Biochemist: One aspartate on our target, a DUF6504 family protein from Arthrobacter, is paired with arginines from separate loops of the starting nanobody.

The target sequence is: MLDVDERVVVRTTPDGRPLGFEWRDRQYRSTETPLRFYTRRPWWAEQSRIQKGIGPQVLETETWRITASGRGRSAERVFELVRDDADWVLARILG

The starting binder is: QVQLVETGGGLVQPGGSLRLSCAASGFTISNLSMGWARQVPGKGLEWVSRIFSDGYLSYQDSVKGRFTISRDNAKSTVYLQMNSLKPEDTAVYYCAKRWYDGGTLKVLWGQGTQVTVSS

A model of the two together, with the target as the first chain:
Amino acid sequence: MLDVDERVVVRTTPDGRPLGFEWRDRQYRSTETPLRFYTRRPWWAEQSRIQKGIGPQVLETETWRITASGRGRSAERVFELVRDDADWVLARILG
Amino acid sequence: QVQLVETGGGLVQPGGSLRLSCAASGFTISNLSMGWARQVPGKGLEWVSRIFSDGYLSYQDSVKGRFTISRDNAKSTVYLQMNSLKPEDTAVYYCAKRWYDGGTLKVLWGQGTQVTVSS
């Protein structure tokens, strides 16, 4: 497992499913159906001084687990991509 | 001691401008992902703007073209220039250091500064 935390450019279907991405000048292509899940945290979990209000009580992070390989004969690896509004972050590499 | 302290909030008329400052102490802000979030009264917390570790700038759609995030590494300070302010921008604004650890978003929050846009 490798923590990365780098912005990446992701190619998606029209409905937002990642098909591939570019990382450190290499193109990666999804080789299996990506898995989407959400990581949820209360917005006050790490800071007691943030005032509670009506409305969303959590910071919700849309995460995709994608199996992908680089161009050529590179081995498949498992990547976690986080959707952050209009931007994507490669959060970590699992294997 | 690691902390973030926001200043520059206040009362301003619609169409006005404010510049928020976020002073970091106890760590270096260069090459870090930093951002601004806000909490509108009676609502939850939402991200407003970010500067990524690679220097890329990102904005919530409702503030694009009006707000500008920047940083001054020599002063360990992140700024949010807010122009053409609207009543809906009224909120407590928080500076944040943000990172992903094990796929989980981690955030160090500042104390917050109130921005009120009203006639």

Structural biologist: That is target Asp84, salt-bridged to binder Arg50 in CDR2 and Arg98 in CDR3. The surrounding site is mostly strands, with many charged residues. Numbering runs sequentially along each chain, without an antibody scheme. Every structure, gain, loss and tie here is computed rather than measured.

Biochemist: The first trial is Thr104Pro, in the binder's CDR3. It binds about as well as the start: true or false?

Structural biologist: False; it is predicted to bind worse. Threonine rests against target Arg41, while the proline variant has no reliable placement. Proline may restrict the loop's backbone unhelpfully. The start remains the current lead.

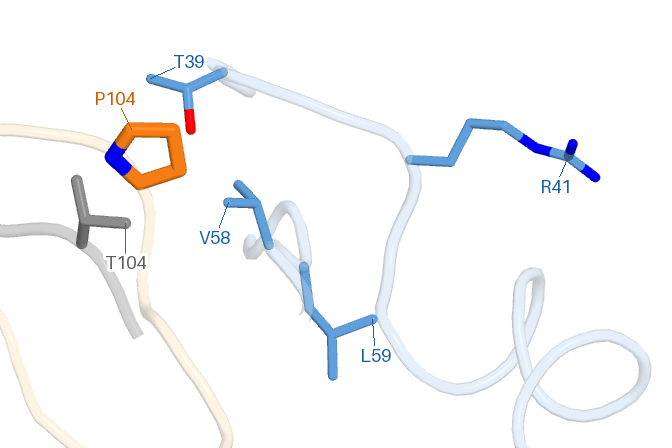
Thr104Pro, with the old side chain gray, the new one orange, and target Thr39, Arg41, Val58 and Leu59 blue. Each close-up shows one of several predicted models, with close polar atoms joined by dashes; the text goes by what most predictions agree on, which may be fewer bonds.

Biochemist: Which way does binding move with Ser58His, in CDR2?

Structural biologist: Downward, in the prediction. Serine hydrogen-bonds to target Asp87, and with histidine the binding arrangement becomes uncertain. The ring may be too bulky there, so serine stays.

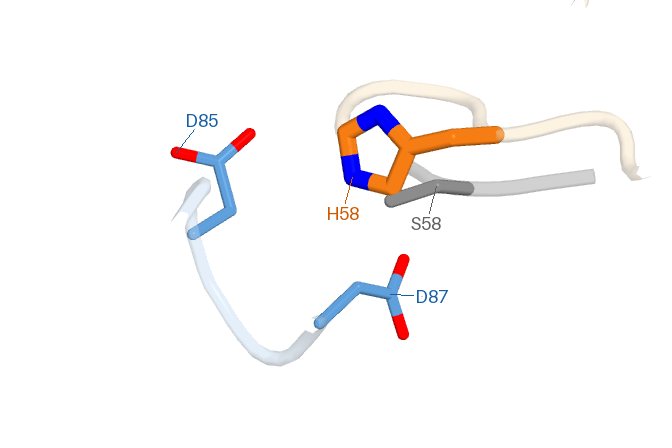
Ser58His beside target Asp85 and Asp87.

Biochemist: Would Lys106Arg, in CDR3, tighten or loosen the grip?

Structural biologist: Tighten it, as modelled. Lysine only grazes target Glu46, whereas arginine forms a salt bridge with it. That apparently outweighs approaching the like charge of target Arg41 and losing binder Gly102's backbone hydrogen bond to target Arg92. This becomes the current lead.

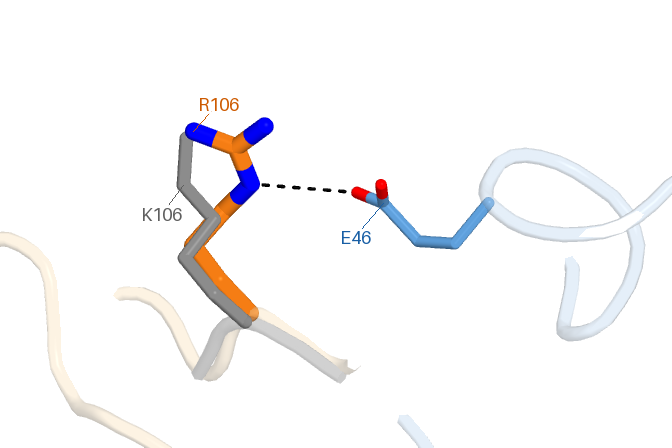
Lys106Arg beside target Glu46.

Biochemist: Gly102Gln, in the same loop, binds about as well as the current lead. True or false?

Structural biologist: True, by prediction. Glycine skims the surface, while glutamine lies against target Met1, with backbone hydrogen bonds to target Asp3 and Arg92. However, binder framework residue Leu45 loses its packing against target Ile50, perhaps cancelling the gain. Glycine stays.

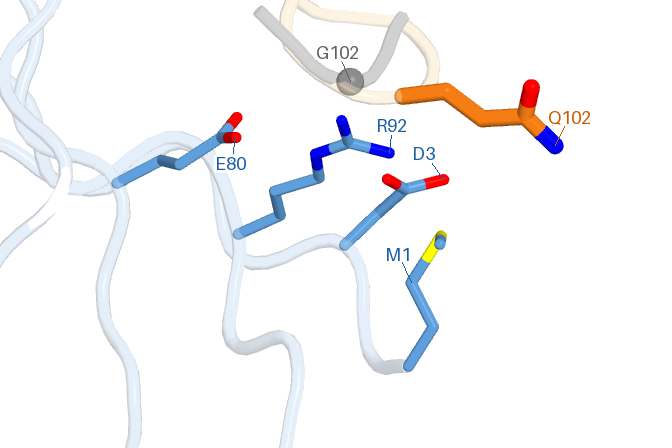
Gly102Gln with target Met1, Asp3, Glu80 and Arg92.

Biochemist: What is the direction of any change for its neighbor, Asp101Ser?

Structural biologist: Upward: predicted binding improves. The aspartate has no stable partner, and in the starting design it sits near the negative charge of target Asp3. Serine only brushes Asp3 here, so the likely benefit is relief of repulsion. The mutation joins Arg106 in the current lead.

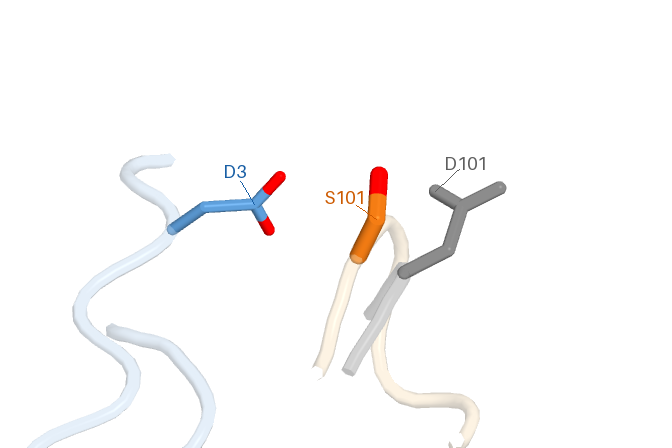
Asp101Ser beside target Asp3.

Biochemist: Does Arg50Thr, in CDR2, strengthen or weaken the hold?

Structural biologist: It greatly weakens the predicted hold. Arginine lies against target Asp84 and pairs with its charge, which short, neutral threonine cannot do. No dependable complex emerges, and the mutation is dropped.

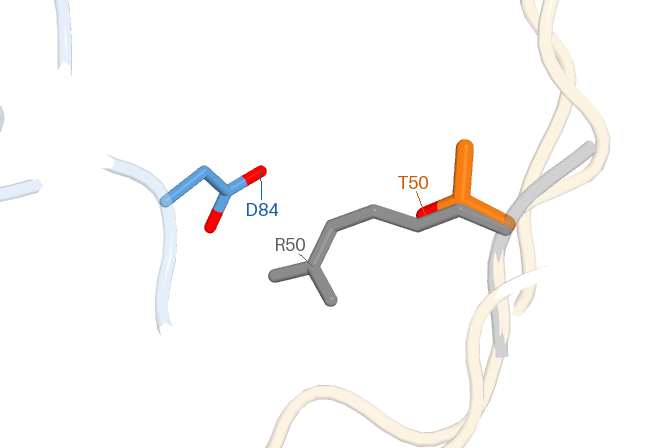
Arg50Thr laid onto the earlier design's pose, beside target Asp84.

Biochemist: Suppose I claim that Trp99Tyr, in CDR3, leaves binding about equal.

Structural biologist: False; computed binding is far worse. Tryptophan scarcely meets target Asp5, yet the tyrosine variant cannot be placed with confidence. The contacts don't explain this, though the larger ring might support the loop's shape. Tryptophan stays.

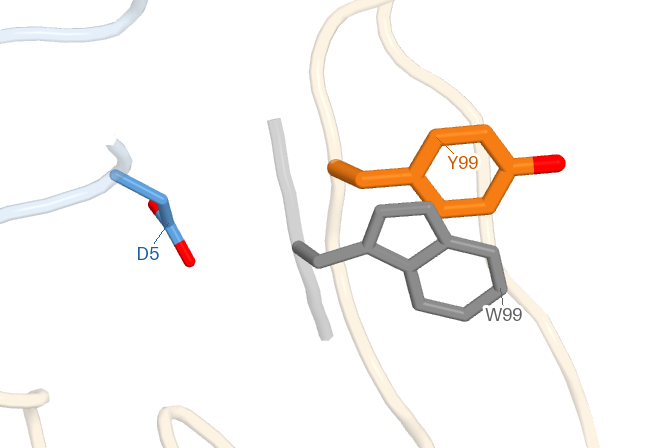
Trp99Tyr beside target Asp5.

Biochemist: Up, down or unchanged for Tyr56Asn, in CDR2?

Structural biologist: Down, as predicted binding deteriorates. Both side chains sit against target Arg7, and binder Thr104 even gains packing with target Arg41. An aromatic face may suit arginine's flat, charged end better than a small amide does. Tyrosine is kept.

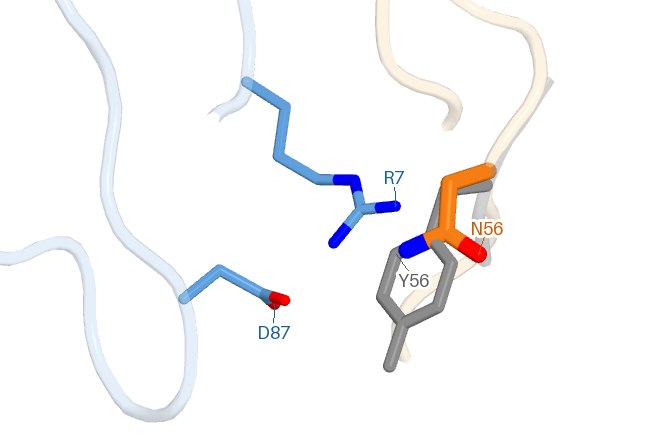
Tyr56Asn with target Arg7 and Asp87.

Biochemist: Would Tyr100Glu, in CDR3, make the grip tighter or looser?

Structural biologist: Much looser, by prediction. Tyrosine covers target Asp5, Val82, Val89 and Ala91, with a backbone hydrogen bond to Asp5. The glutamate variant finds no convincing fit, plausibly because it brings negative charge to a greasy patch bordered by acids. It is set aside.

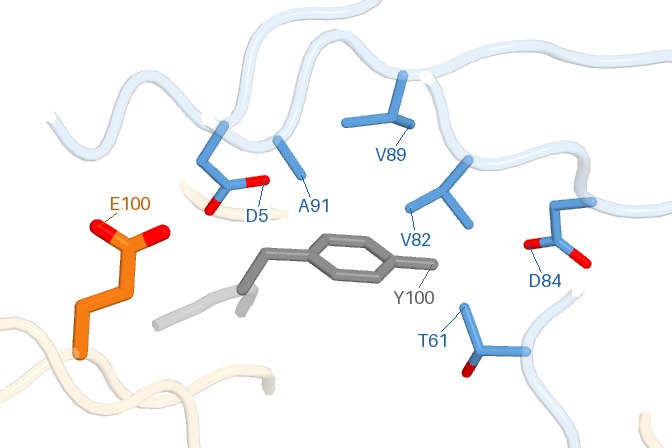
Tyr100Glu laid onto the earlier design's pose, with target Asp5, Val82, Asp84, Val89 and Ala91.

Biochemist: True or false: Ser101His, in CDR3, roughly matches the current lead?

Structural biologist: True; their expected binding is similar. Histidine turns serine's glancing contact with target Asp3 into a hydrogen bond without a net benefit. That fits the idea that removing the negative charge is what matters here. Serine stays.

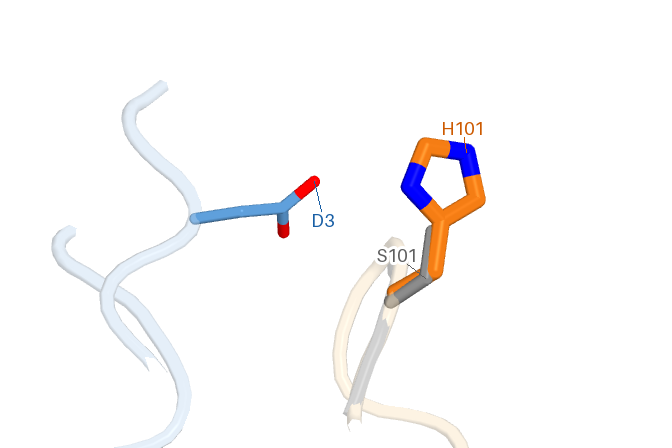
Ser101His beside target Asp3.

Biochemist: In which direction does Arg50Lys, in CDR2, take binding?

Structural biologist: Upward, in the model. Arginine bridges to target Asp84, but lysine pairs with both Asp84 and Asp85. Asp84 also gains packing from binder Phe52 and a hydrogen bond from binder Tyr100. The slimmer cation may let those neighbors settle closer. This is now the current lead.

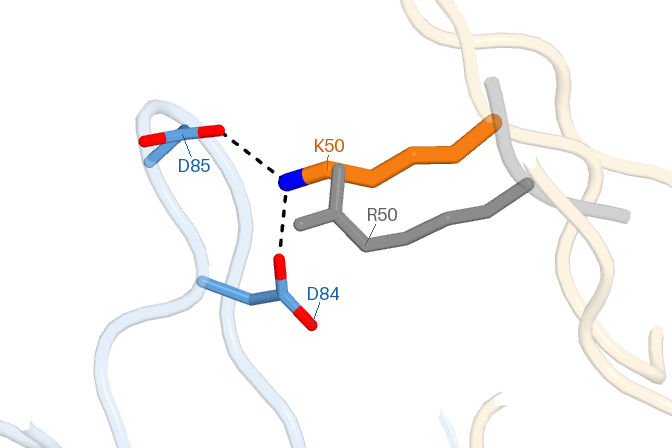
Arg50Lys with target Asp84 and Asp85.

Biochemist: Would Ser58Lys, also in CDR2, tighten or loosen the hold?

Structural biologist: Loosen it, the prediction says. Lysine replaces serine's hydrogen bond to target Asp87 with packing and a salt bridge, but binder Tyr100 loses its hydrogen bond to target Asp84. Taken with the histidine trial, this suggests a preference for a small residue. Serine remains.

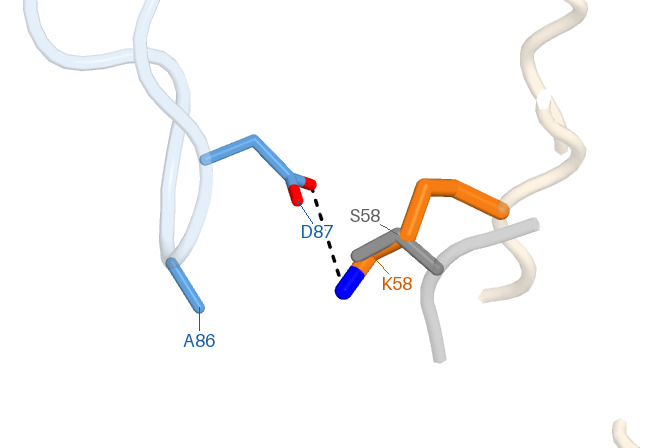
Ser58Lys beside target Ala86 and Asp87.

Biochemist: Thr104Tyr, in CDR3, and the current lead bind about equally. Is that true?

Structural biologist: True, as computed. Threonine now rests on target Thr39, and tyrosine reaches target Arg41 as well, to no evident advantage. The position seems to tolerate bulk better than proline's constraint. Threonine is retained.

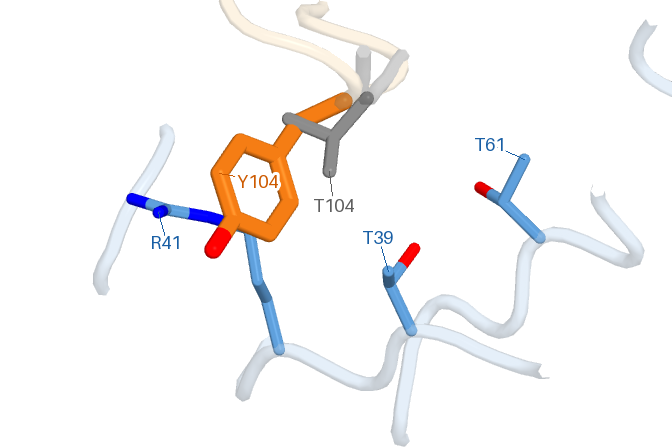
Thr104Tyr with target Thr39, Arg41 and Thr61.

Biochemist: Where does binding go with Arg98Pro, in CDR3?

Structural biologist: Sharply downward, by prediction. The salt bridge to target Asp84 disappears, and proline merely grazes target Asp5. The binder also loses Lys50's bridge to Asp85, Phe52's packing against Asp84 and Tyr100's backbone hydrogen bond to Asp5. Lost charge and a distorted loop could both contribute. Arginine stays.

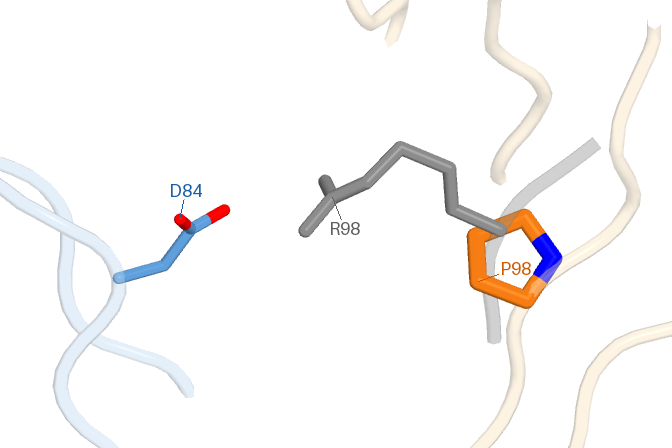
Arg98Pro beside target Asp84.

Biochemist: Is the grip tighter or looser with Lys50Tyr, in CDR2?

Structural biologist: Far looser, as modelled. Lysine's bridges to target Asp84 and Asp85 need a charge that tyrosine lacks, and the variant has no trustworthy placement. The current lead stands.

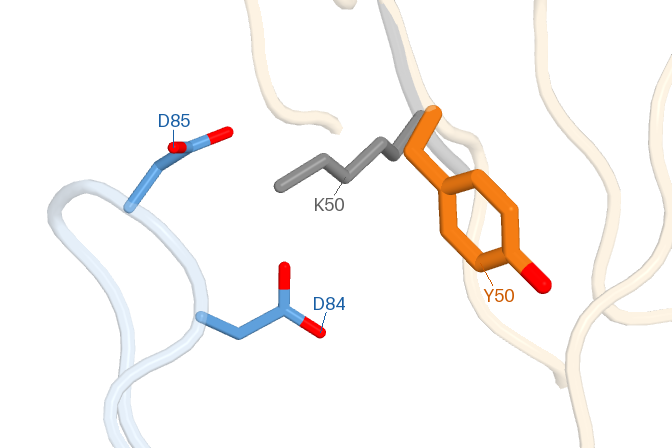
Lys50Tyr laid onto the earlier design's pose, with target Asp84 and Asp85.

Biochemist: Phe52Leu, in CDR2, makes little difference to binding. True or false?

Structural biologist: False; predicted binding is much worse. Phenylalanine nestles against target Arg7, Asp84 and Asp87, while leucine leaves the complex ill-defined. Hydrophobicity alone seems insufficient, perhaps because Arg7 favors a flat ring. Phenylalanine is kept.

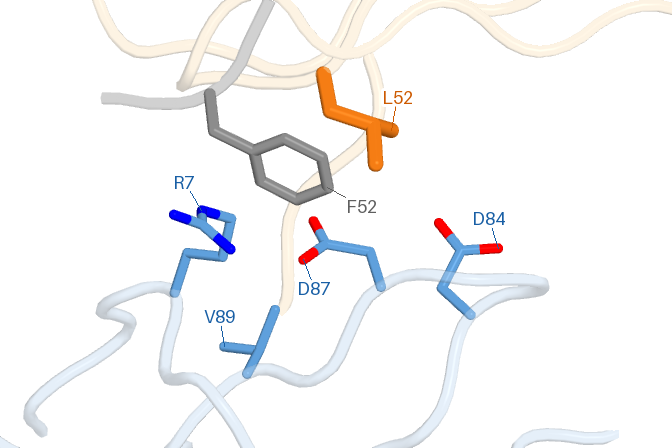
Phe52Leu with target Arg7, Asp84, Asp87 and Val89.

Biochemist: Which way does Val107Pro, in CDR3, shift binding?

Structural biologist: Steeply downward, in the prediction. Both residues lightly touch target Glu46 and Leu59, and proline also brushes Gln47. Elsewhere, binder Tyr100 loses packing with target Ala91, as does binder Thr104 with target Thr39, suggesting that proline reshapes the loop. Valine stays.

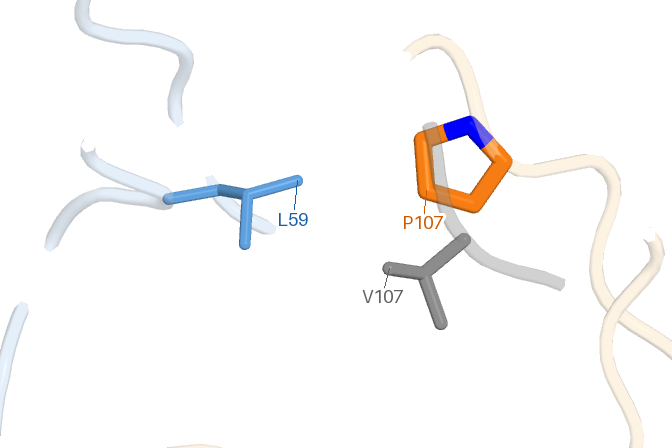
Val107Pro beside target Leu59.

Biochemist: Would Lys50His, in CDR2, tighten or loosen the grip?

Structural biologist: It is expected to loosen it greatly. Lysine pairs with target Asp84 and Asp85, whereas histidine yields no reliable arrangement. Being shorter and mostly uncharged at neutral pH, it probably serves those acids poorly. Lysine remains.

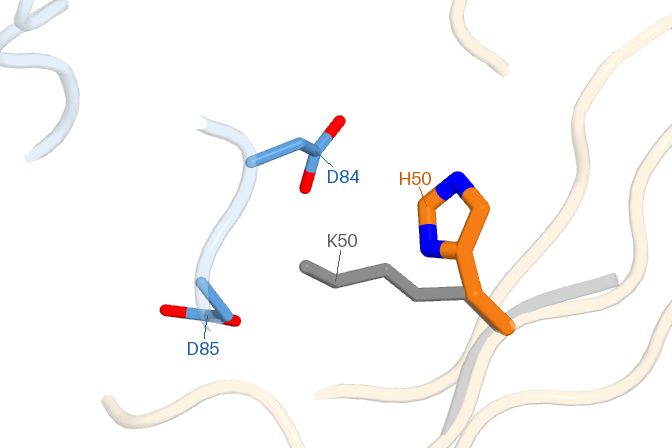
Lys50His laid onto the earlier design's pose, with target Asp84 and Asp85.

Biochemist: Which design comes out best overall?

Structural biologist: The one carrying Lys106Arg, Asp101Ser and Arg50Lys. It is predicted to bind far better than the start, with moderate confidence in the modelled interface.

Its sequence is: QVQLVETGGGLVQPGGSLRLSCAASGFTISNLSMGWARQVPGKGLEWVSKIFSDGYLSYQDSVKGRFTISRDNAKSTVYLQMNSLKPEDTAVYYCAKRWYSGGTLRVLWGQGTQVTVSS

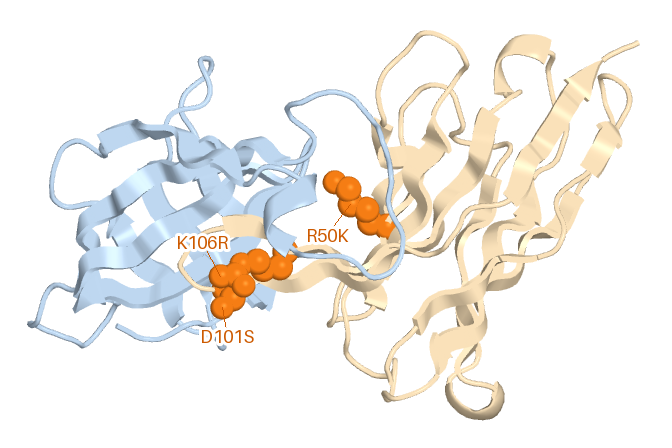
The whole final complex, with the target pale blue, the binder pale orange and the side chains that differ from the start as orange spheres.

Biochemist: So what does this target want from a binder?

Structural biologist: The predictions favor positive charges facing its acids: binder Lys50 at Asp84 and Asp85, Arg98 at Asp84, and Arg106 at Glu46. At position 50, lysine surpasses arginine, and every neutral replacement tried fares far worse.

They also favor aromatic rings, with binder Tyr100 over target Val82, Val89 and Ala91, and binder Phe52 and Tyr56 against target Arg7, where binder Asp54 adds a salt bridge. Binder Trp99 is worth keeping despite its faint contact. A small serine suits binder position 58, opposite target Asp87, and a neutral polar residue suits 101, whose serine hydrogen-bonds to target Asp3 in the final model. Binder positions 102 and 104 accept the larger glutamine and tyrosine, respectively, without gain.

In the binder, the predictions argue against acids at 100 or 101, bulk at 58, smaller replacements for those aromatic rings, and proline at 98, 104 or 107 in CDR3.